# Editing a minibinder against a Por secretion system sorting domain protein

The target is a Por secretion system C-terminal sorting domain-containing protein from Chitinophagaceae; the sequence used here may be just one domain of it.

Target sequence: MYIQSLQPNLVDTSSYLTVQADRTGRLILKVLDVEGRMAKTVVTNISEGVQQLVVNMSDLVSGRYIMNAFSGDVFIKSIKFEKQ

The site spans several strands and an adjoining loop. The target's strands offer hydrophobic Leu32, Ile66, Phe70 and Phe75, polar Asn68, and positively charged Lys30, Arg64 and Lys80. Its loop runs from Asp33 to Met38.

Starting binder, 63 residues: SKAEARELKSIAFHMLRSLYKTASPENKKIIETLLDILIKNKEISLKTLRKINRMIWRIMDDQ

Predicted structure:
């Protein structure tokens, strides 16, 4: 599973995560604030192919965050974003 | 909590390993020190892990 982008990186309500998977898999997003507190966890199934997922950020207070993405238990990458 | 600390430790380890690949020589030394702390200490306080998280953030901003 490959993560291409999170756009926009300056988020009002939601952002789009572009994901490429070679088979159905479970995507886990662990969102940490600047203090390392778990601000949000998203668990979703990803189908084979290229998809854009809507990630709802409306529950986050304004600030800077790091999204840590996992395919099952396998770490993929970290992505910085800011919530307005 | 003890579970929160273990989870944050695991995430910190993954972020540091990932950053190491493209880090400057100066930041590689910092990352090695932080990884050594994570590896050598079975239990790490949330206070220490939050400090490590702030250092990870700084390294990411440099990259």
């Amino acid at each position: 599973m490959y993560i291409q982008s999170l756009q926009p990186n300056l988020v009002d309500t939601s952002s789009y995560l572009t994901v490429q998977a070679d088979r159905t898999g479970r995507l886990i997003l662990k969102v940490l604030d600047v203090e390392g507190r778990m601000a949000k966890t998203v668990v979703t199934n990803i189908s084979e192919g290229v998809q854009q997922l809507v990630v709802n950020m409306s529950d986050l207070v304004s600030g800077r965050y790091i999204m840590n993405a996992f395919s099952g238990d396998v770490f993929i990458k970290s992505i910085k974003f800011e919530k307005q | 909590s003890k579970a929160e600390a273990r989870e944050l430790k695991s995430i910190a380890f993954h972020m540091l390993r990932s950053l190491y690949k493209t880090a400057s020589p100066e930041n590689k030394k910092i990352i090695e020190t932080l990884l050594d702390i994570l590896i050598k200490n079975k239990e790490i306080s949330l206070k220490t892990l939050r400090k490590i998280n702030r250092m990870i953030w700084r390294i990411m901003d440099d990259q």

The binder meets this site with helix 1 (Glu7, Leu8, Ile11, His14, Met15) and helix 3 (Arg50, Asn53, Arg54, Trp57, Met60, Asp61). Each variant is made from, and compared with, the best design so far, called the baseline. All structures and binding outcomes here are computed, and none has been checked by experiment.

## T48D

Relative to the baseline, T48D is predicted to bind about the same. Neither threonine nor aspartate at this helix 3 position keeps a contact with the target. Binder Asn53 and Met60 each lose a backbone hydrogen bond, at no evident cost. The starting design remains the baseline.

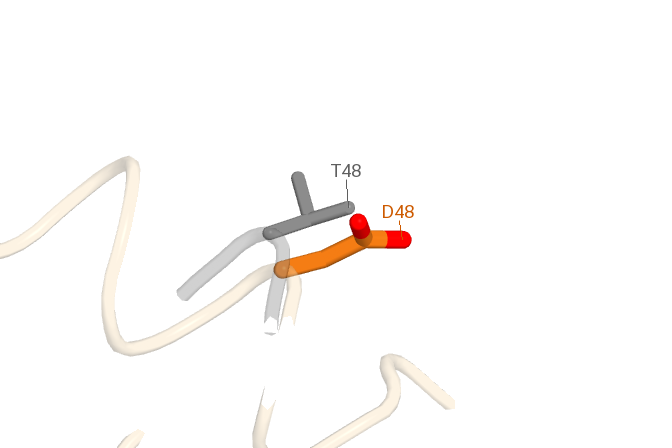
T48D, with the old side chain gray and the new one orange; target residues are blue in close-ups, but none is near enough to appear here. The close-ups each come from a single predicted structure, whose polar contacts are dashed; the text goes by what most predictions agree on, which may be fewer bonds.

## I11R+M15Y

The I11R+M15Y variant is predicted to associate far less readily than the baseline. Binder Ile11 normally rests against target Lys30, Leu32 and Asn68, and binder Met15 against target Ile66 and Asn68. The variant cannot be placed reliably. A new charge and a bulky ring may both fit this largely hydrophobic patch poorly, but their effects cannot be separated.

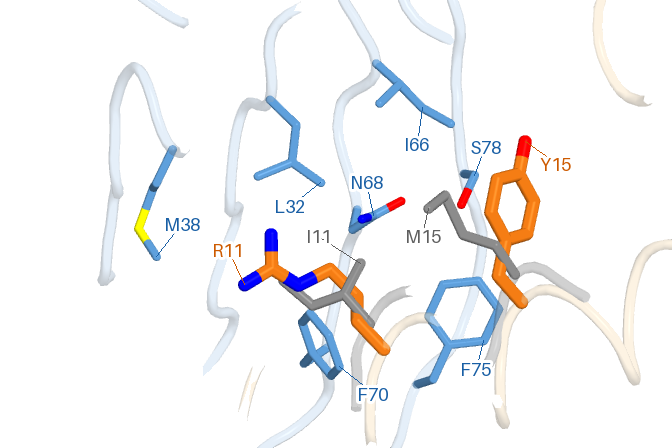
I11R+M15Y among target residues including Leu32, Ile66, Asn68 and Phe75.

## H14D

In predicted binding, the H14D variant is improved. Histidine and aspartate both lie against target Phe75, so the contacts do not explain the gain. One possibility is that extra negative charge suits a site with several basic residues. H14D is carried forward into the new baseline.

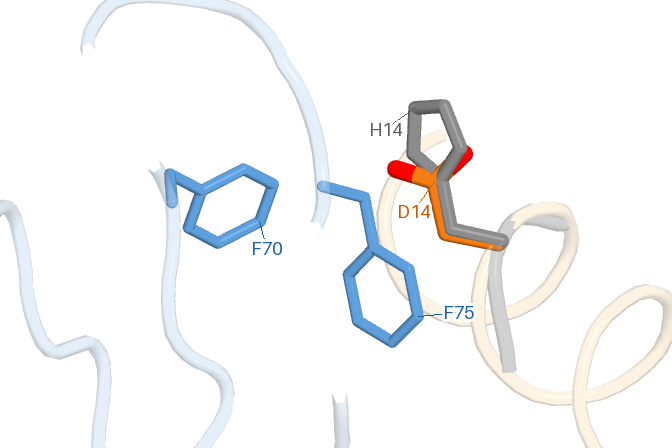
H14D beside target Phe70 and Phe75.

## M15Q+D61L

With M15Q+D61L, predicted binding weakens. Binder Gln15 replaces methionine's packing with hydrogen bonds to target Asn68 and Ser78. Binder Leu61 touches target Lys80 but cannot form aspartate's salt bridges to target Arg64 and Lys80. The new hydrogen bonds apparently do not repay the combined losses, and neither edit is kept.

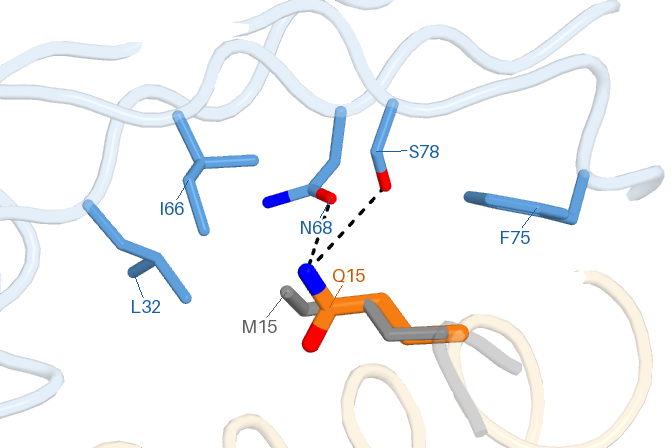
M15Q with target Leu32, Ile66, Asn68, Phe75 and Ser78.

## E7Y

Compared with the baseline, E7Y is predicted to bind far worse. Binder Glu7, on helix 1, forms a salt bridge with target Lys30 and leans on target Met38. Tyrosine touches both and also reaches target Leu32, but the charge pair is gone. Broader packing seems a poor substitute for that salt bridge, and Glu7 stays.

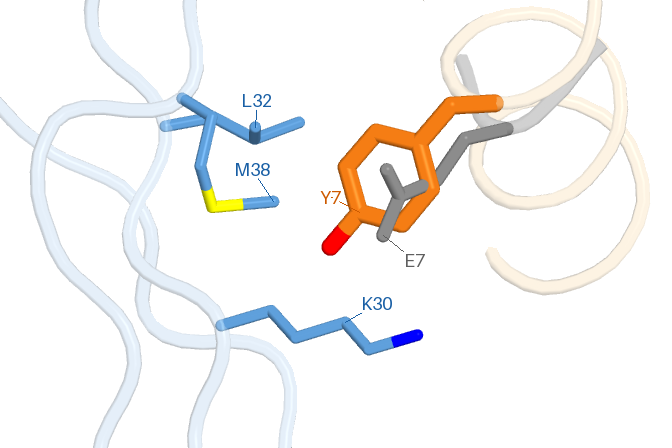
E7Y with target Lys30, Leu32 and Met38.

## D14L+S18M

The D14L+S18M variant is expected to associate less readily than the baseline. Both helix 1 positions still touch target Phe75, and the leucine adds target Phe70. Elsewhere, binder Ile11 leaves target Asn68 and binder Trp57 leaves target Asp33. The greasier pair may shift how the binder sits, and it is not kept.

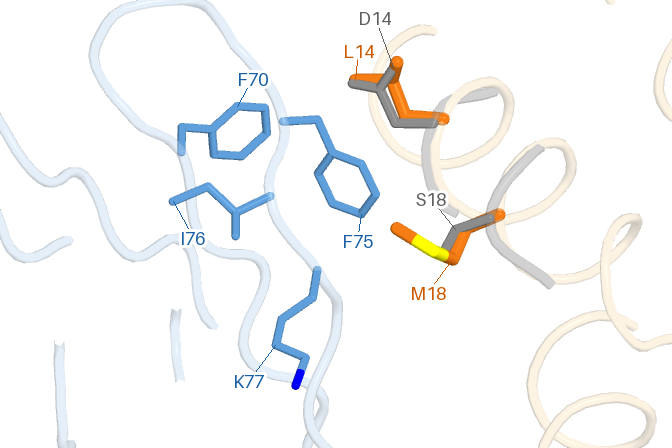
D14L+S18M near target Phe70, Phe75, Ile76 and Lys77.

## E7L

In modelled binding, the E7L variant is impaired. Leucine preserves the contact with target Met38 but gives up the salt bridge to target Lys30. An aliphatic and an aromatic replacement have now each lost ground, which suggests that glutamate's charge is what matters.

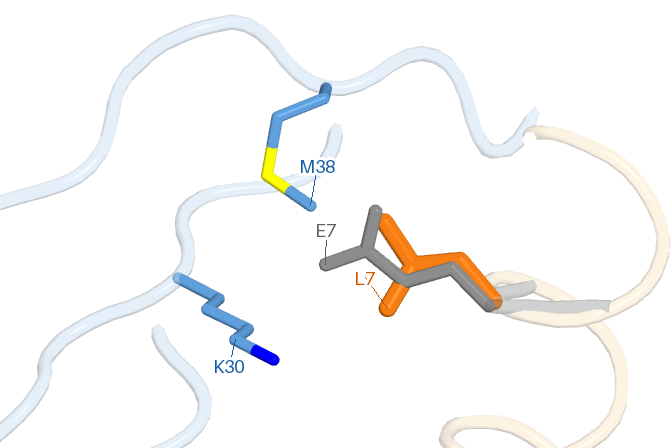
E7L beside target Lys30 and Met38.

## E7W+D14I

With E7W+D14I, predicted binding weakens sharply. Binder Trp7 lies against target Leu32 and Met38, with no bridge to target Lys30. Binder Ile14 touches target Phe75 as aspartate does, while binder Ile11 loses target Asn68. The result fits a need for Glu7, though removing binder Asp14 may contribute.

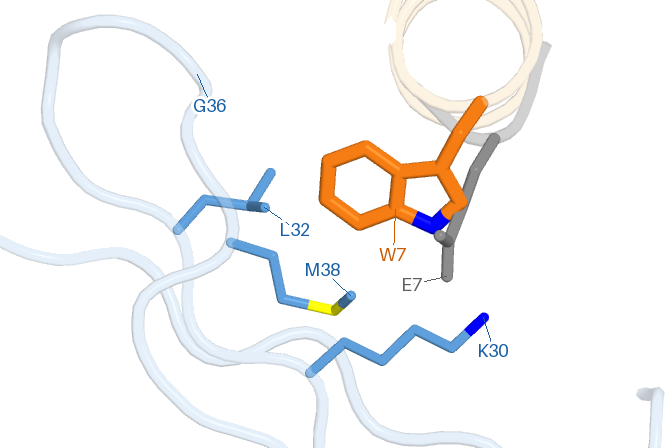
E7W with target Lys30, Leu32, Gly36 and Met38.

## E7W+W57E

Relative to the baseline, E7W+W57E is expected to bind far worse. In the baseline, binder Trp57 on helix 3 spreads across target Asp33, Val34, Arg64, Tyr65, Ile66 and Lys80. The variant yields no trustworthy bound arrangement. Glutamate is unlikely to cover that surface, and with binder Glu7 also gone, each helix plausibly loses an anchor.

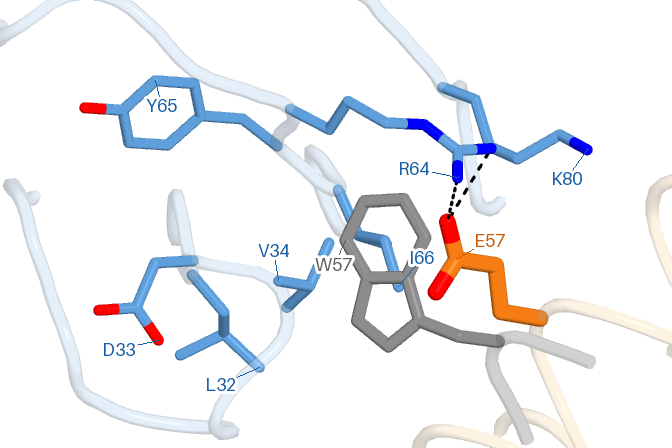
W57E among target residues including Val34, Arg64, Ile66 and Lys80.

## L8F

The L8F variant is predicted to associate less readily than the baseline. Either side chain at this helix 1 position sits on target Gly36. With phenylalanine, however, binder Arg50, Asn53 and Trp57 lose packing against target Arg37, Gly36 and Asp33, respectively. The larger ring may nudge the loop away from helix 3. Leucine stays.

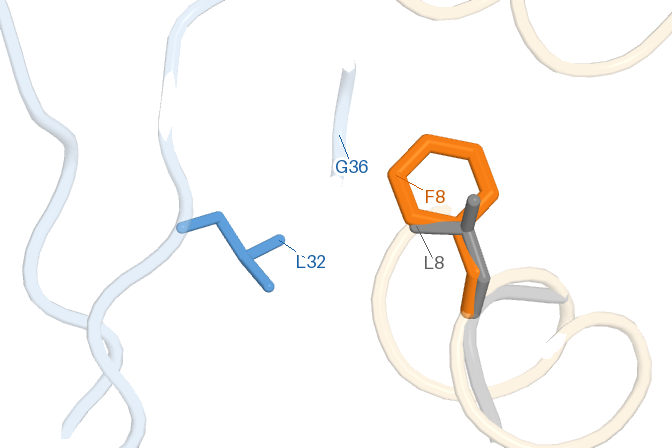
L8F beside target Leu32 and Gly36.

## D61K

In computed binding, the D61K variant is impaired. Binder Asp61, near the end of helix 3, pairs with target Arg64 and Lys80. Lysine removes both bridges and brings a positive charge close to that arginine. This reversal likely explains the loss, despite new packing of binder Asn53 and Arg54 against target Glu35.

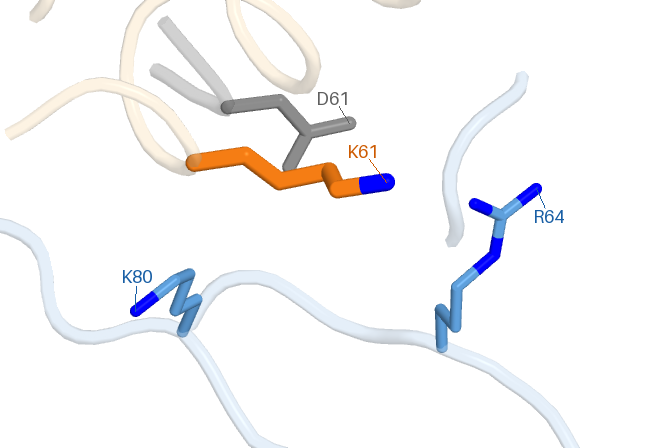
D61K with target Arg64 and Lys80.

## M15L+M60E

With M15L+M60E, predicted binding weakens greatly. Both binder methionines normally contact target Ile66, and Met60 also meets target Lys80 through packing and a backbone hydrogen bond. The variant's placement is too uncertain to read contacts from. A charge beside the target's isoleucine could be costly, as could leucine's branched shape. Both methionines stay.

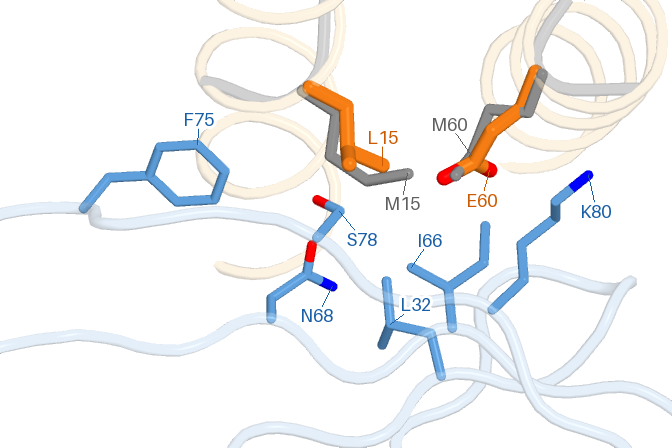
M15L+M60E laid onto the earlier design's pose, near target Ile66, Asn68 and Lys80.

## N53V+R54K

Compared with the baseline, N53V+R54K is predicted to bind better. On helix 3, Val53 gives up asparagine's hydrogen bond to the backbone of target Val34 but stays against target Gly36. Binder Lys54 keeps arginine's salt bridge with target Glu35 and adds packing against it. Binder Leu8 now reaches target Leu32, and binder Arg50 trades packing on target Arg37 for Gly36.

A closer fit around the loop is a plausible cause, though neither edit can be credited alone. Both join H14D in the baseline.

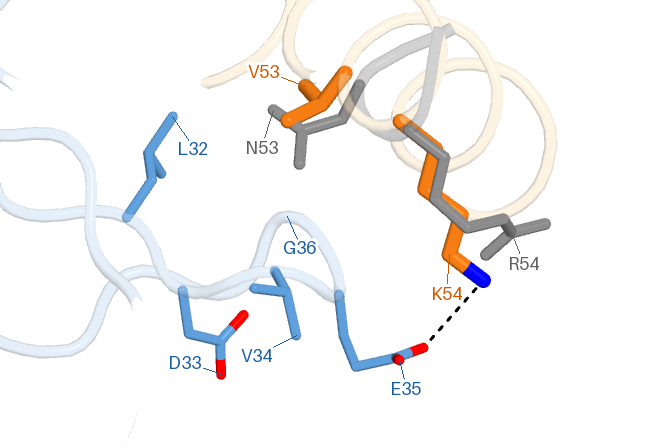
N53V+R54K along target Leu32 through Gly36.

## W57Y

The W57Y variant is expected to associate about as readily as the baseline. Tyrosine retains target Val34, Arg64, Ile66 and Lys80, while losing target Tyr65 and Asp33, including the backbone hydrogen bond to the latter. A smaller aromatic ring thus seems sufficient here. With no clear gain, the baseline keeps Trp57.

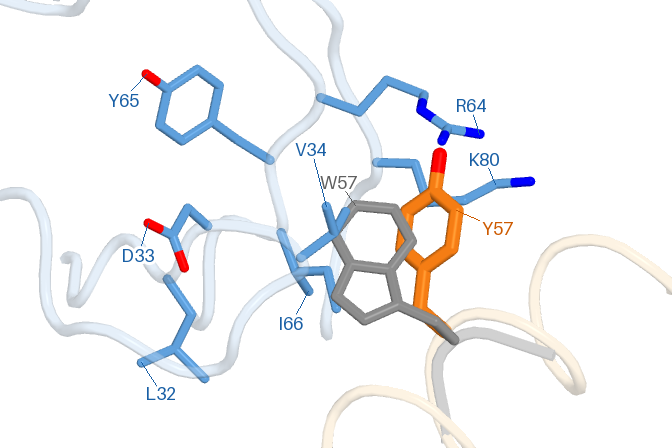
W57Y with target residues including Asp33, Val34, Arg64, Ile66 and Lys80.

## S24N+R58K

In predicted binding, the S24N+R58K variant is essentially unchanged. Binder position 24 lies in a loop and position 58 on helix 3, and neither engages the target consistently before or after. Binder Arg50 stops packing against target Glu35 without apparent penalty. The baseline stands.

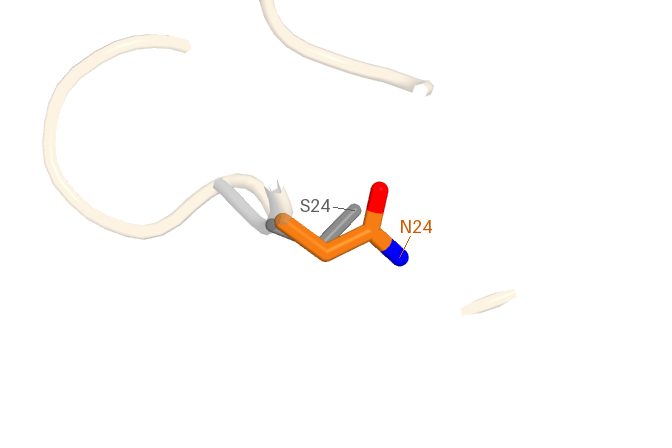
S24N, with no target residue close enough to draw.

## M15D+V53R

With M15D+V53R, modelled binding weakens severely. No dependable complex emerges. The edits put charges where binder Met15 meets target Ile66 and Asn68, and where binder Val53 meets target Gly36. Burying a charge without a partner is generally costly and could be the trouble at either position. Neither edit is kept.

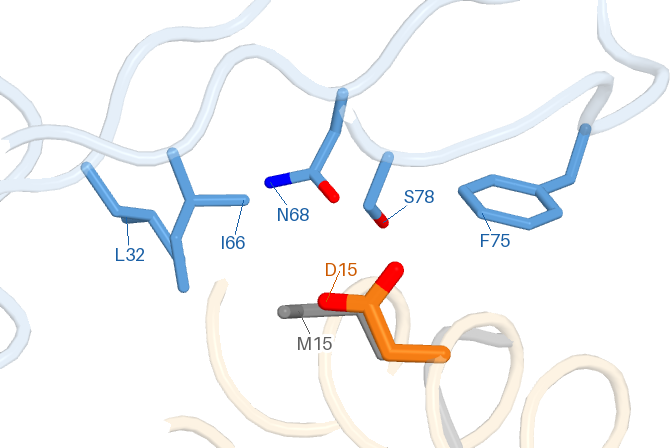
M15D laid onto the earlier design's pose, near target Leu32, Ile66 and Asn68.

## D14L+R50K

Relative to the baseline, D14L+R50K is expected to bind worse. Binder Lys50 loses arginine's packing against target Glu35 and Gly36 yet remains near the like charge of target Arg37. Binder Leu14 again adds target Phe70 while binder Ile11 loses target Asn68. That repetition suggests the leucine disturbs its helix 1 neighbor, although either edit could cause the decline.

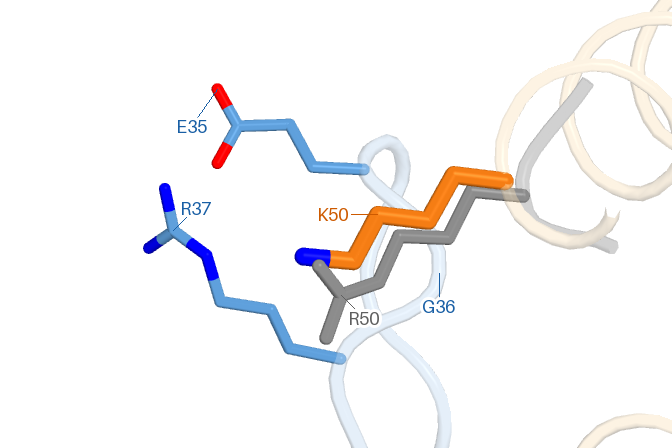
R50K beside target Glu35, Gly36 and Arg37.

## E7R+Y20H

The E7R+Y20H variant is predicted to associate less readily than the baseline. Binder Arg7 holds neither target Lys30 nor Met38, and binder position 20, farther along helix 1, has no lasting target contact in either form. Given the earlier edits to binder Glu7, its missing salt bridge is the likelier cause. The baseline stands.

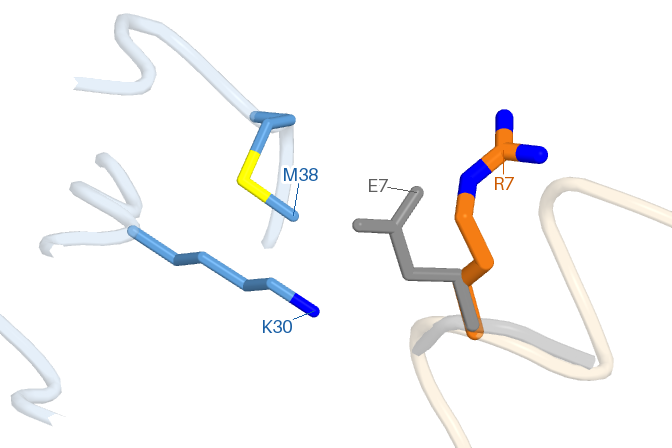
E7R with target Lys30 and Met38.

## I11L+D62N

In computed binding, the I11L+D62N variant is improved. The baseline's Ile11 touches target Lys30 and Asn68, whereas Leu11 nestles among target Leu32, Met38, Asn68 and Phe70. Binder Met15 and Val53 also gain target Leu32.

Leucine branches farther from the backbone than isoleucine, which may fit this patch better. Binder position 62 has no steady target partner either way, so I11L is the likelier contributor, though it is not tested alone. Both edits are carried forward.

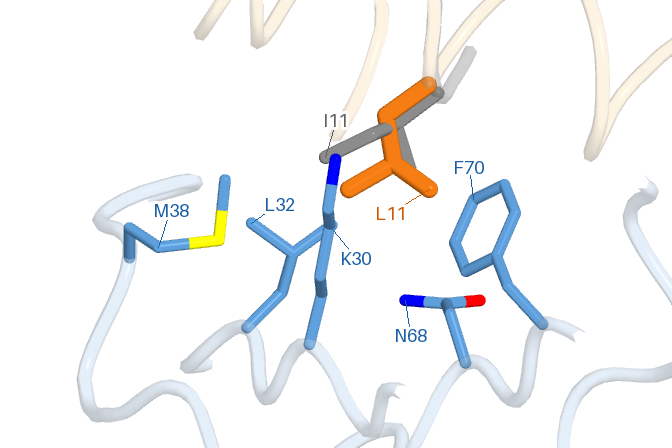
I11L among target Lys30, Leu32, Met38, Asn68 and Phe70.

## H14D+N53V+R54K+I11L+D62N

The best design overall carries these five edits. It is predicted to bind far better than the starting design, and its interface is modelled with confidence.

Final sequence: SKAEARELKSLAFDMLRSLYKTASPENKKIIETLLDILIKNKEISLKTLRKIVKMIWRIMDNQ

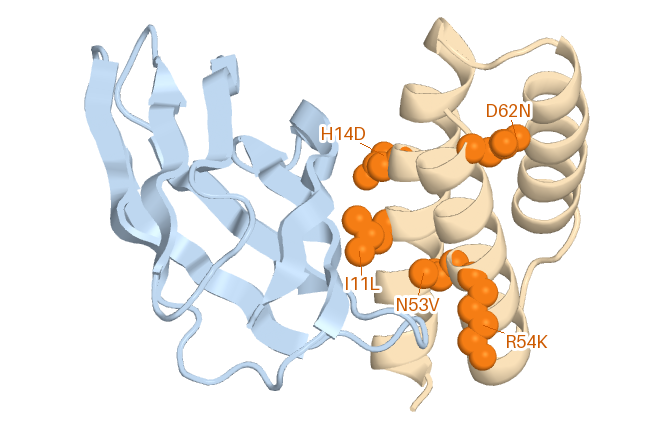
The whole final complex, with the target pale blue, the binder pale orange and side chains that differ from the start as orange spheres.

## What this target wants from a binder

The predictions favor a hydrophobic center with well-fitted side chains. Binder Leu8, Leu11, Met15 and Val53 gather around target Leu32, while binder Met15, Trp57 and Met60 cover target Ile66. Position 57 appears to want an aromatic ring, and tyrosine serves about as well as tryptophan.

Around that center, they favor complementary charges: binder Glu7 for target Lys30, binder Asp61 for target Arg64 and Lys80, and binder Lys54 for target Glu35. Aspartate is also preferred to histidine at binder position 14, beside target Phe75, for reasons the contacts leave open.

The clearest things to avoid in the binder are replacing Glu7, reversing the charge of Asp61 and enlarging Leu8 to phenylalanine. Paired edits also argue, less directly, against charges at positions 11, 15, 53, 57 and 60 and against hydrophobic residues at 14. In these predictions, extra packing does not make up for a lost salt bridge.